# A helical minibinder on the strands and loops of YqfC

The surface this binder covers on sporulation protein YqfC, from an unclassified member of the Bacillota, is a patch of strands and loops where leucines, isoleucines and a tyrosine lie among several arginines. Nothing here has been made or tested; all structures and binding effects are computed.

The target, possibly one domain of the protein: MQREGSAVERERPSVAERLVHALDLPPEVLLNVPKTTLIGNVQVLVENHLGLLQYDPRAMRIRTARGELVITGAGLRIGSILPRELVVDGRIVHVELRR

The 94-residue starting binder: SLNALLNLLPNLGGGGEPTEEEILVNAYFVKLLQDLKAGEGSPEEIEKKRKQMKQLAPVYEKIIEKYEKSPDPDKELIEAMKKILEEGREFLAQ

Predicted starting complex, target first:
């Protein structure tokens, strides 16, 4: 294990997370990782989202397995929806990953 | 299609992990509400979206109920979904 261990008092990583780290595999094998693609300042493509927390034209907050994705800007709208993807269109000013 | 999603509905109402179909319905309901509030499109397009939202509202409600029954419910997400459902029903009542 490359990672120095300290006591994990209240959280335990899953068996899959421990195996991925122990085998030095890329994090994409942890199937719940959200994937966010910023296309210029006009689109954010979000894969593996869990729902919307806020859909205001100035701010969208999207639930992910690891927290939330916050997109701020102007004219924000859901542009398209695919089986595993949500596209946010508009003028993108800020994108933040919150835990 | 909407008919394909509606055919999956008999499996809703129990606890469990969110499915891709439920997540899709959630996002689509929000998009319908957002599009309708913007008021863009022909009268025919607007009426189609109103009809779709009316058909999906009870499905959306059952998804909320399922998420409330999960072992570790995401309370903030559930409250957001409830507000969205209320807004959709208020819009349809106009």
């Amino acid at each position: 294990m490359q990672r120095e261990g300290s006591a994990v008092e209240r959280e335990r990583p899953s068996v899959a997370e421990r195996l991925v780290h122990a085998l030095d595999l890329p994090p994409e094998v942890l199937l719940n990782v959200p994937k966010t693609t910023l296309i210029g300042n006009v689109q954010v493509l979000v894969e593996n989202h869990l729902g919307l927390l806020q859909y205001d034209p100035r701010a969208m907050r999207i639930r992910t397995a690891r927290g939330e994705l916050v997109i701020t800007g102007a004219g924000l709208r859901i542009g398209s929806i695919l089986p595993r993807e949500l596209v946010v269109d508009g003028r993108i000013v800020h994108v933040e990953l919150r835990r | 299609s909407l008919n394909a999603l509606l055919n999956l509905l008999p499996n809703l109402g129990g606890g469990g992990e969110p499915t891709e179909e439920e997540i899709l319905v959630n996002a689509y309901f929000v998009k319908l509400l957002q599009d309708l509030k913007a008021g863009e499109g022909s009268p025919e397009e607007i009426e189609k979206k109103r009809k779709q939202m009316k058909q999906l509202a009870p499905v959306y409600e059952k998804i909320i109920e399922k998420y409330e029954k999960s072992p570790d419910p995401d309370k903030e997400l559930i409250e957001a979904m409830k507000k969205i459902l209320e807004e959709g029903r208020e819009f349809l009542a106009q």

The binder's helix 2 runs across the target's H49–L52 loop, Y55 and R77–I81, while helix 4 lies against target L53, Y55, R61 and R63. Each candidate carries replacements in the binder and is compared with the running best, initially the starting design.

## 1. Q34Y

Q34, in helix 2, packs against target Y55 and R77 and hydrogen-bonds to the backbone of Y55 and I78. Tyrosine here is expected to reduce affinity sharply. The complex no longer settles into a reliable pose, perhaps because the ring is too bulky for the site.

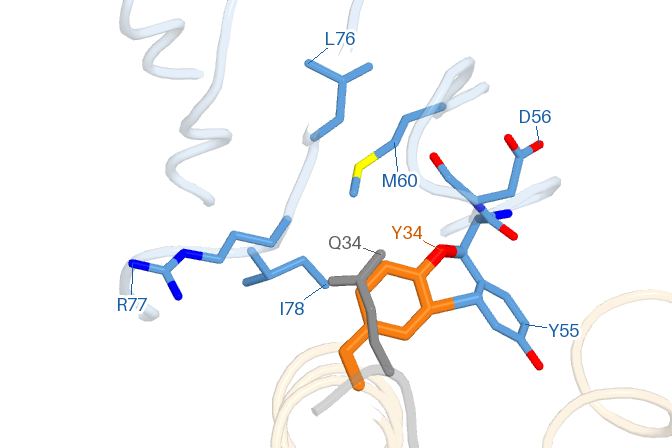
Binder Q34Y near target Y55, R77 and I78, with the old side chain gray, the new one orange and target residues blue. Dashes in these pictures mark polar contacts in a single prediction; the text follows the consensus of the predictions, so the two can differ.

## 2. N26Q

N26, also in helix 2, only grazes target L50, G51 and L52. The glutamine version is a better predicted binder and becomes the running best. Q26 packs against G51 and L52 and hydrogen-bonds to the L52 backbone, so one extra methylene seems to bring the amide within reach.

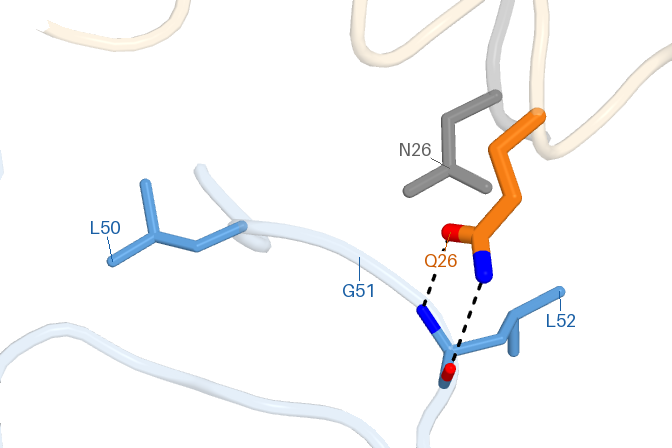
Binder N26Q beside target L50, G51 and L52.

## 3. E87Q

From helix 4, E87 leans on target Y55 and hydrogen-bonds to it. Its amide counterpart gives a large predicted loss. Q87 makes no lasting contact, and binder Q34 and K37 also lose their bonds to Y55. A carboxylate is a stronger acceptor for a tyrosine hydroxyl and may steady the whole cluster.

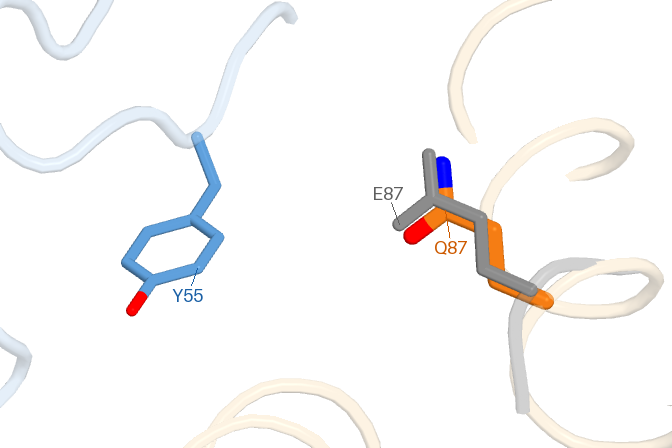
Binder E87Q with target Y55.

## 4. L24F and D74L

L24, in helix 2, brushes target I81 and L82, while the loop residue D74 forms a salt bridge with target R63. With both replaced, predicted binding is much weaker. F24 packs against I81 and L82, and L74 against R63, but that arginine loses its bridges to both D74 and binder E76. The lost charge pairing is a plausible cause, though neither replacement is tried alone.

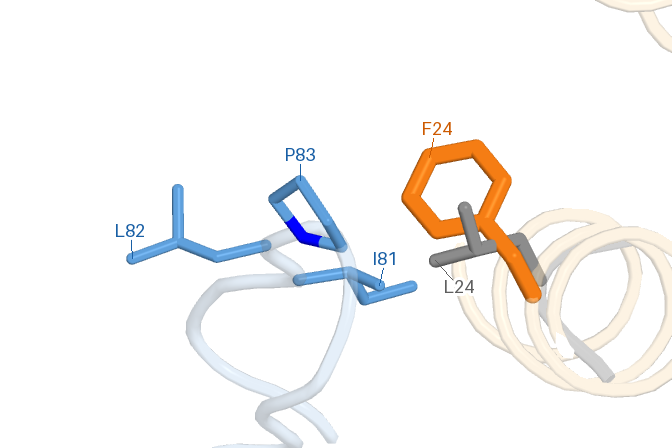
Binder L24F near target I81, L82 and P83.

## 5. E76A

E76, in helix 4, rests on target L53 and pairs with R61 and R63, though it is also close to the like charge of target E68. Alanine makes a poorer predicted binder. It hardly reaches L53 or R63, and binder E87 stops packing on Y55. The bridges and packing apparently outweigh any repulsion from E68.

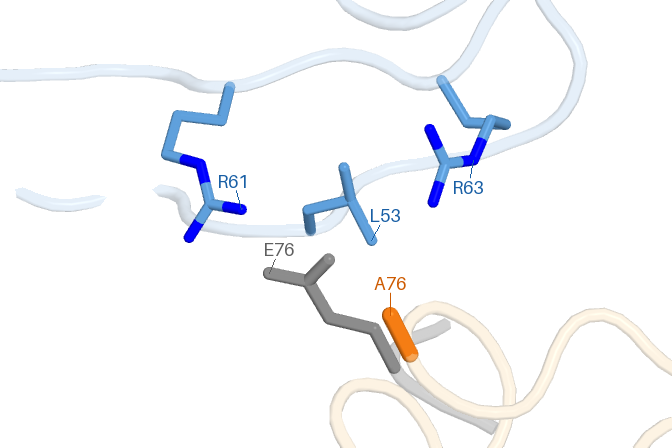
Binder E76A with target L53, R61 and R63.

## 6. L24Q

L24 has only its glancing contact with target I81 and L82. Glutamine is expected to enhance affinity, and joins Q26 in the running best. Q24 packs against I81 and hydrogen-bonds to target H49 and the backbone of L82 and E85, although binder K31 loses its bond to the I78 backbone. An amide both donates and accepts hydrogen bonds, which probably suits these loops better than leucine does.

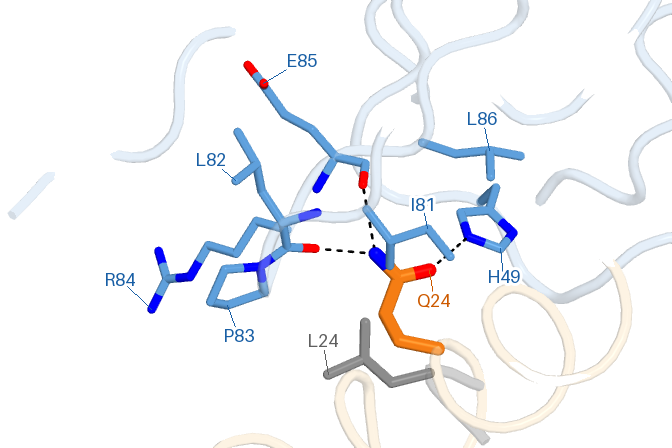
Binder L24Q among target H49, I81, L82 and E85.

## 7. I23V and D35V

In helix 2, I23 sits against target H49 and L50, and D35 forms a salt bridge with target R77. The double valine candidate is expected to be a weaker binder. V23 keeps both partners, but V35 has none, and binder E40 also loses its bridge to R77. Weaker pairing with R77 may contribute, as may the smaller side chain at 23.

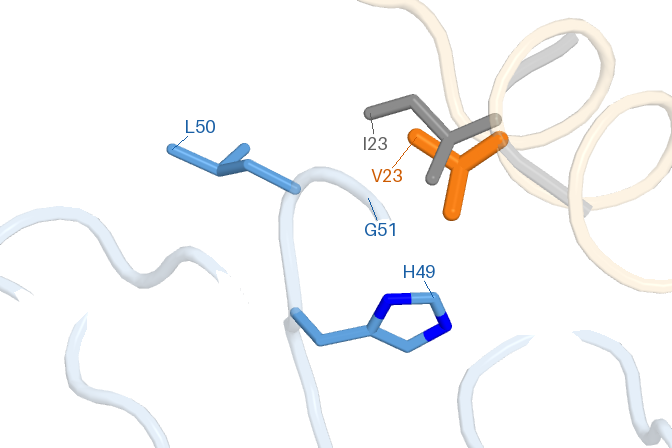
Binder I23V beside target H49, L50 and G51.

## 8. D35S

This time D35, the partner of target R77, is replaced alone. Predicted binding is essentially unchanged, and the running best keeps aspartate. S35 scarcely contacts R77, so this bridge seems dispensable, and its loss alone is unlikely to explain candidate 7.

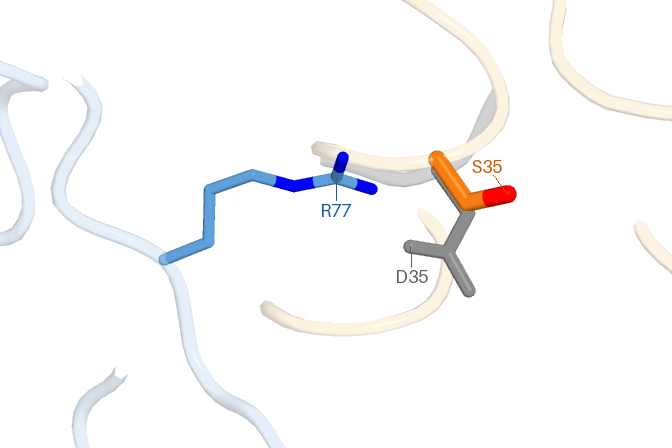
Binder D35S with target R77.

## 9. Q24A

Q24 bonds to target H49 and the L82 and E85 backbone, and packs against I81. Trimming it to alanine is a predicted loss. Only a faint contact with I81 remains, supporting the idea that glutamine's advantage lies in its hydrogen bonds.

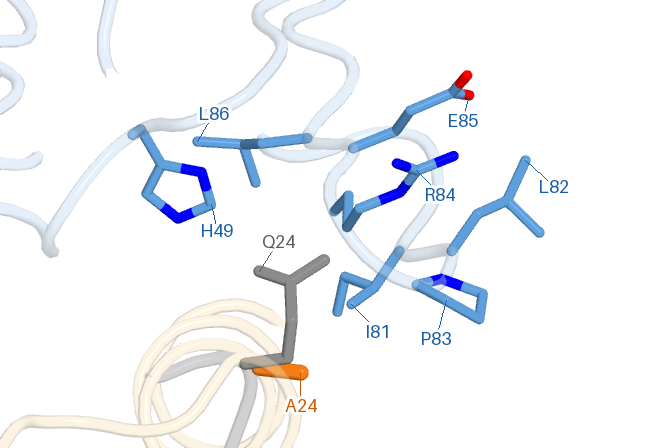
Binder Q24A among target H49, I81, L82 and E85.

## 10. I84R

I84, in helix 4, packs against target Y55. With arginine, the candidate is a far poorer predicted binder. R84 turns to target L52, packing there and bonding to its backbone, while binder Q26 loses those same contacts and E40 loses its bridge to R77. Elsewhere, binder Q24 gains packing on P83 and K31 regains its I78 bond. The arginine seems to abandon the tyrosine only to compete with Q26.

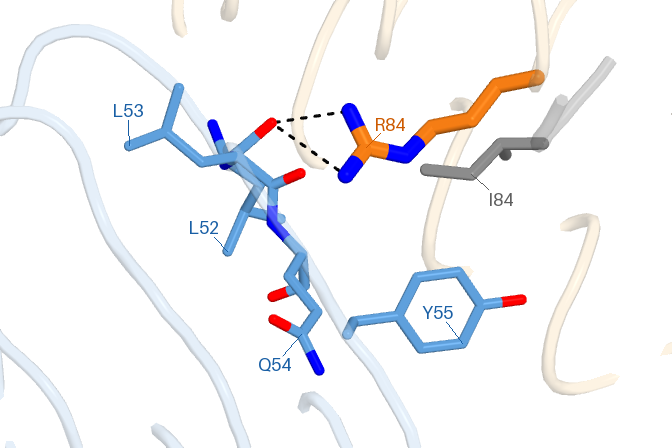
Binder I84R near target L52, L53 and Y55.

## 11. I84V and E87Y

Both I84 and E87 pack against target Y55, and E87 adds a hydrogen bond. Replacing the pair is expected to reduce affinity greatly. V84 still meets Y55 and binder K31 recovers its I78 bond, but Y87 makes only marginal contact with Y55. Losing the carboxylate would fit candidate 3, although valine may share the blame.

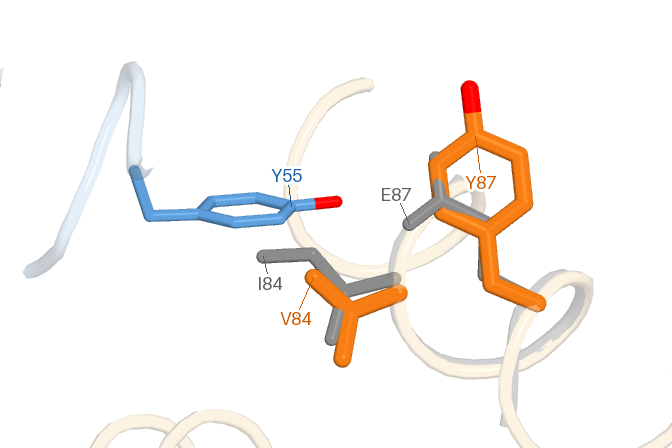
Binder I84V and E87Y with target Y55, the old binder laid onto the new pose.

## 12. V30Y

V30, in helix 2, nestles against target L52 and Y55. Tyrosine brings a large predicted loss. No trustworthy pose emerges, so any explanation is tentative, but a space that suits valine may have no room for a ring.

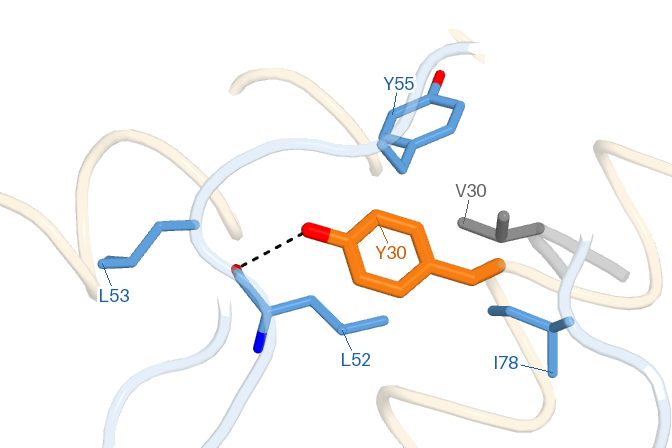
Binder V30Y among target L52, Y55 and I78.

## 13. Q34I

Q34 now packs against target Y55 and R77 and bonds to the I78 backbone. With isoleucine, predicted binding is weaker. I34 packs against all three but cannot make that hydrogen bond. Binder K31 picks up a bond to I78, while Q26 loses its hold on L52. Extra hydrophobic contact apparently does not make up for the amide.

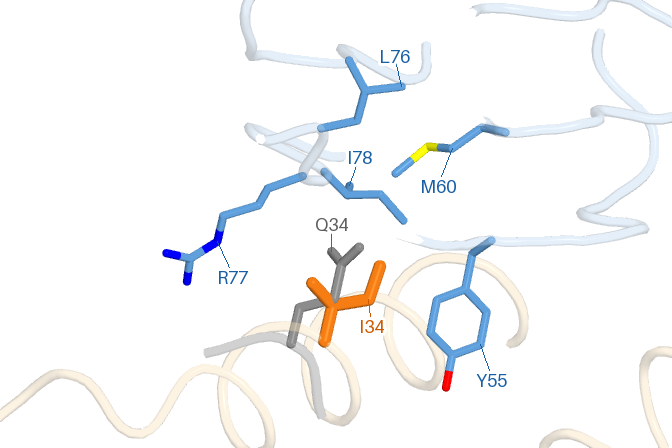
Binder Q34I among target Y55, R77 and I78.

## 14. K31N and M53L

K31, in helix 2, lies against target I78 and I81, while binder M53, in helix 3, has no persistent target contact. This candidate is expected to be a stronger binder, and both replacements enter the running best. N31 bonds to the backbone of I78 and G79 and still packs against I81. Binder Q34 gains packing on I78, while Q24 and A27 lose theirs on I81. The new bonds are an attractive explanation, but the leucine, though still away from the target, could act through the binder's fold.

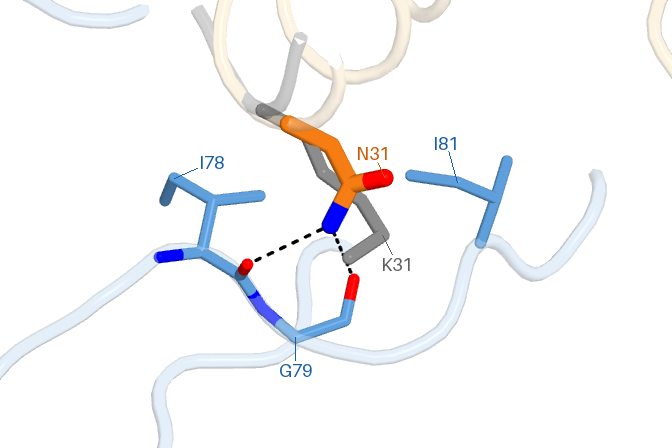
Binder K31N beside target I78, G79 and I81.

## 15. D35E

D35 still pairs with target R77. Lengthening it to glutamate is expected to reduce affinity. The salt bridge survives, so the contacts do not explain the loss.

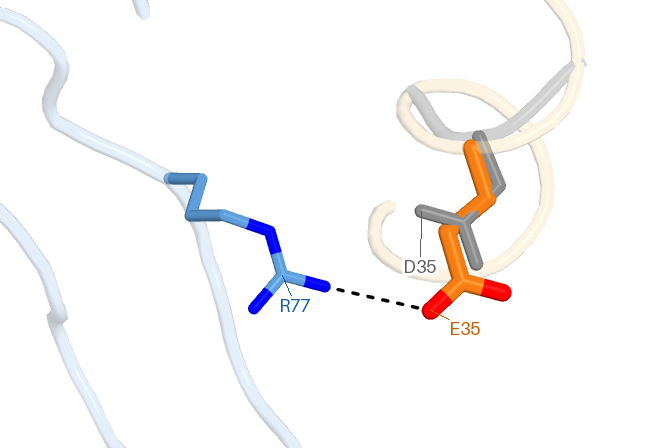
Binder D35E with target R77.

## 16. L77W

Binder L77, in helix 4, packs against target G51, L53 and R63. The tryptophan candidate is expected to be a much weaker binder. W77 keeps L53 and R63 but loses G51. Binder A27 and D74 gain packing on I81 and R63 respectively, yet Q24 loses its bonds to H49, L82 and E85. The bulky indole may shift the binder enough to disturb helix 2.

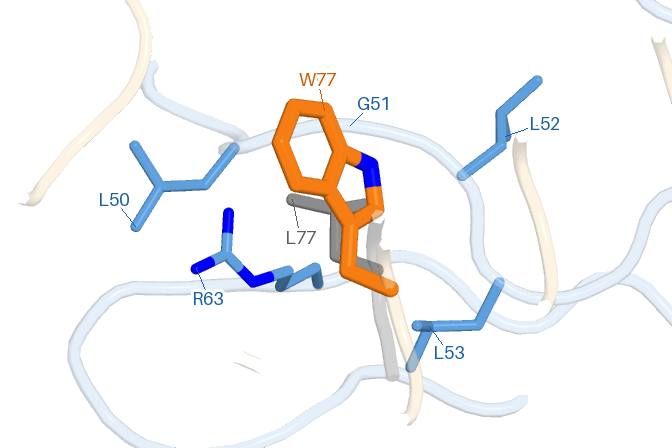
Binder L77W among target G51, L53 and R63.

## The resulting design

The overall best is candidate 14, carrying L24Q, N26Q, K31N and M53L. Its modelled interface is confident, and its predicted binding is far stronger than that of the starting design.

Its sequence: SLNALLNLLPNLGGGGEPTEEEIQVQAYFVNLLQDLKAGEGSPEEIEKKRKQLKQLAPVYEKIIEKYEKSPDPDKELIEAMKKILEEGREFLAQ

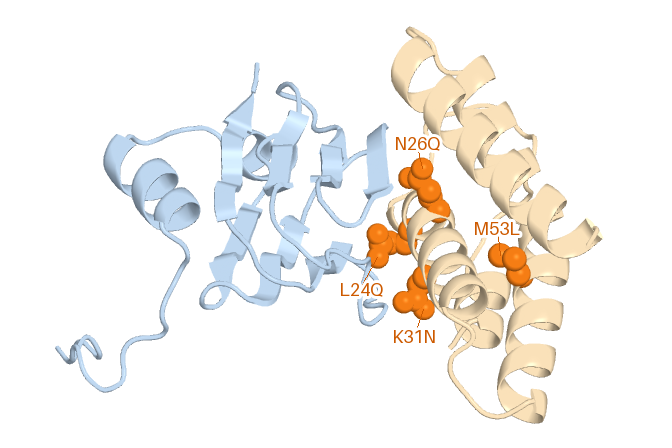
The final complex, with the target pale blue, the binder pale orange and the side chains that differ from the start as orange spheres.

## What this target wants

The predictions favor helix 2 amides that reach the target's backbone: Q24 for L82 and E85 (along with H49), Q26 for L52, and Q34 for I78. N31 fits the pattern, although its effect is not separated from M53L.

They also favor moderately sized aliphatic side chains, with binder V30 and I84 against target Y55, and binder L77 against target L53. Acids are preferred at binder 87, facing Y55, and at 76, facing R61 and R63, with D74 probably helping. At binder 35, aspartate and serine do about equally well, and glutamate less well.

The predictions argue against large rings at binder 30, 34 and 77, arginine at 84, and trading the hydrogen-bonding side chains at 24, 34 or 87 for ones that give up those bonds.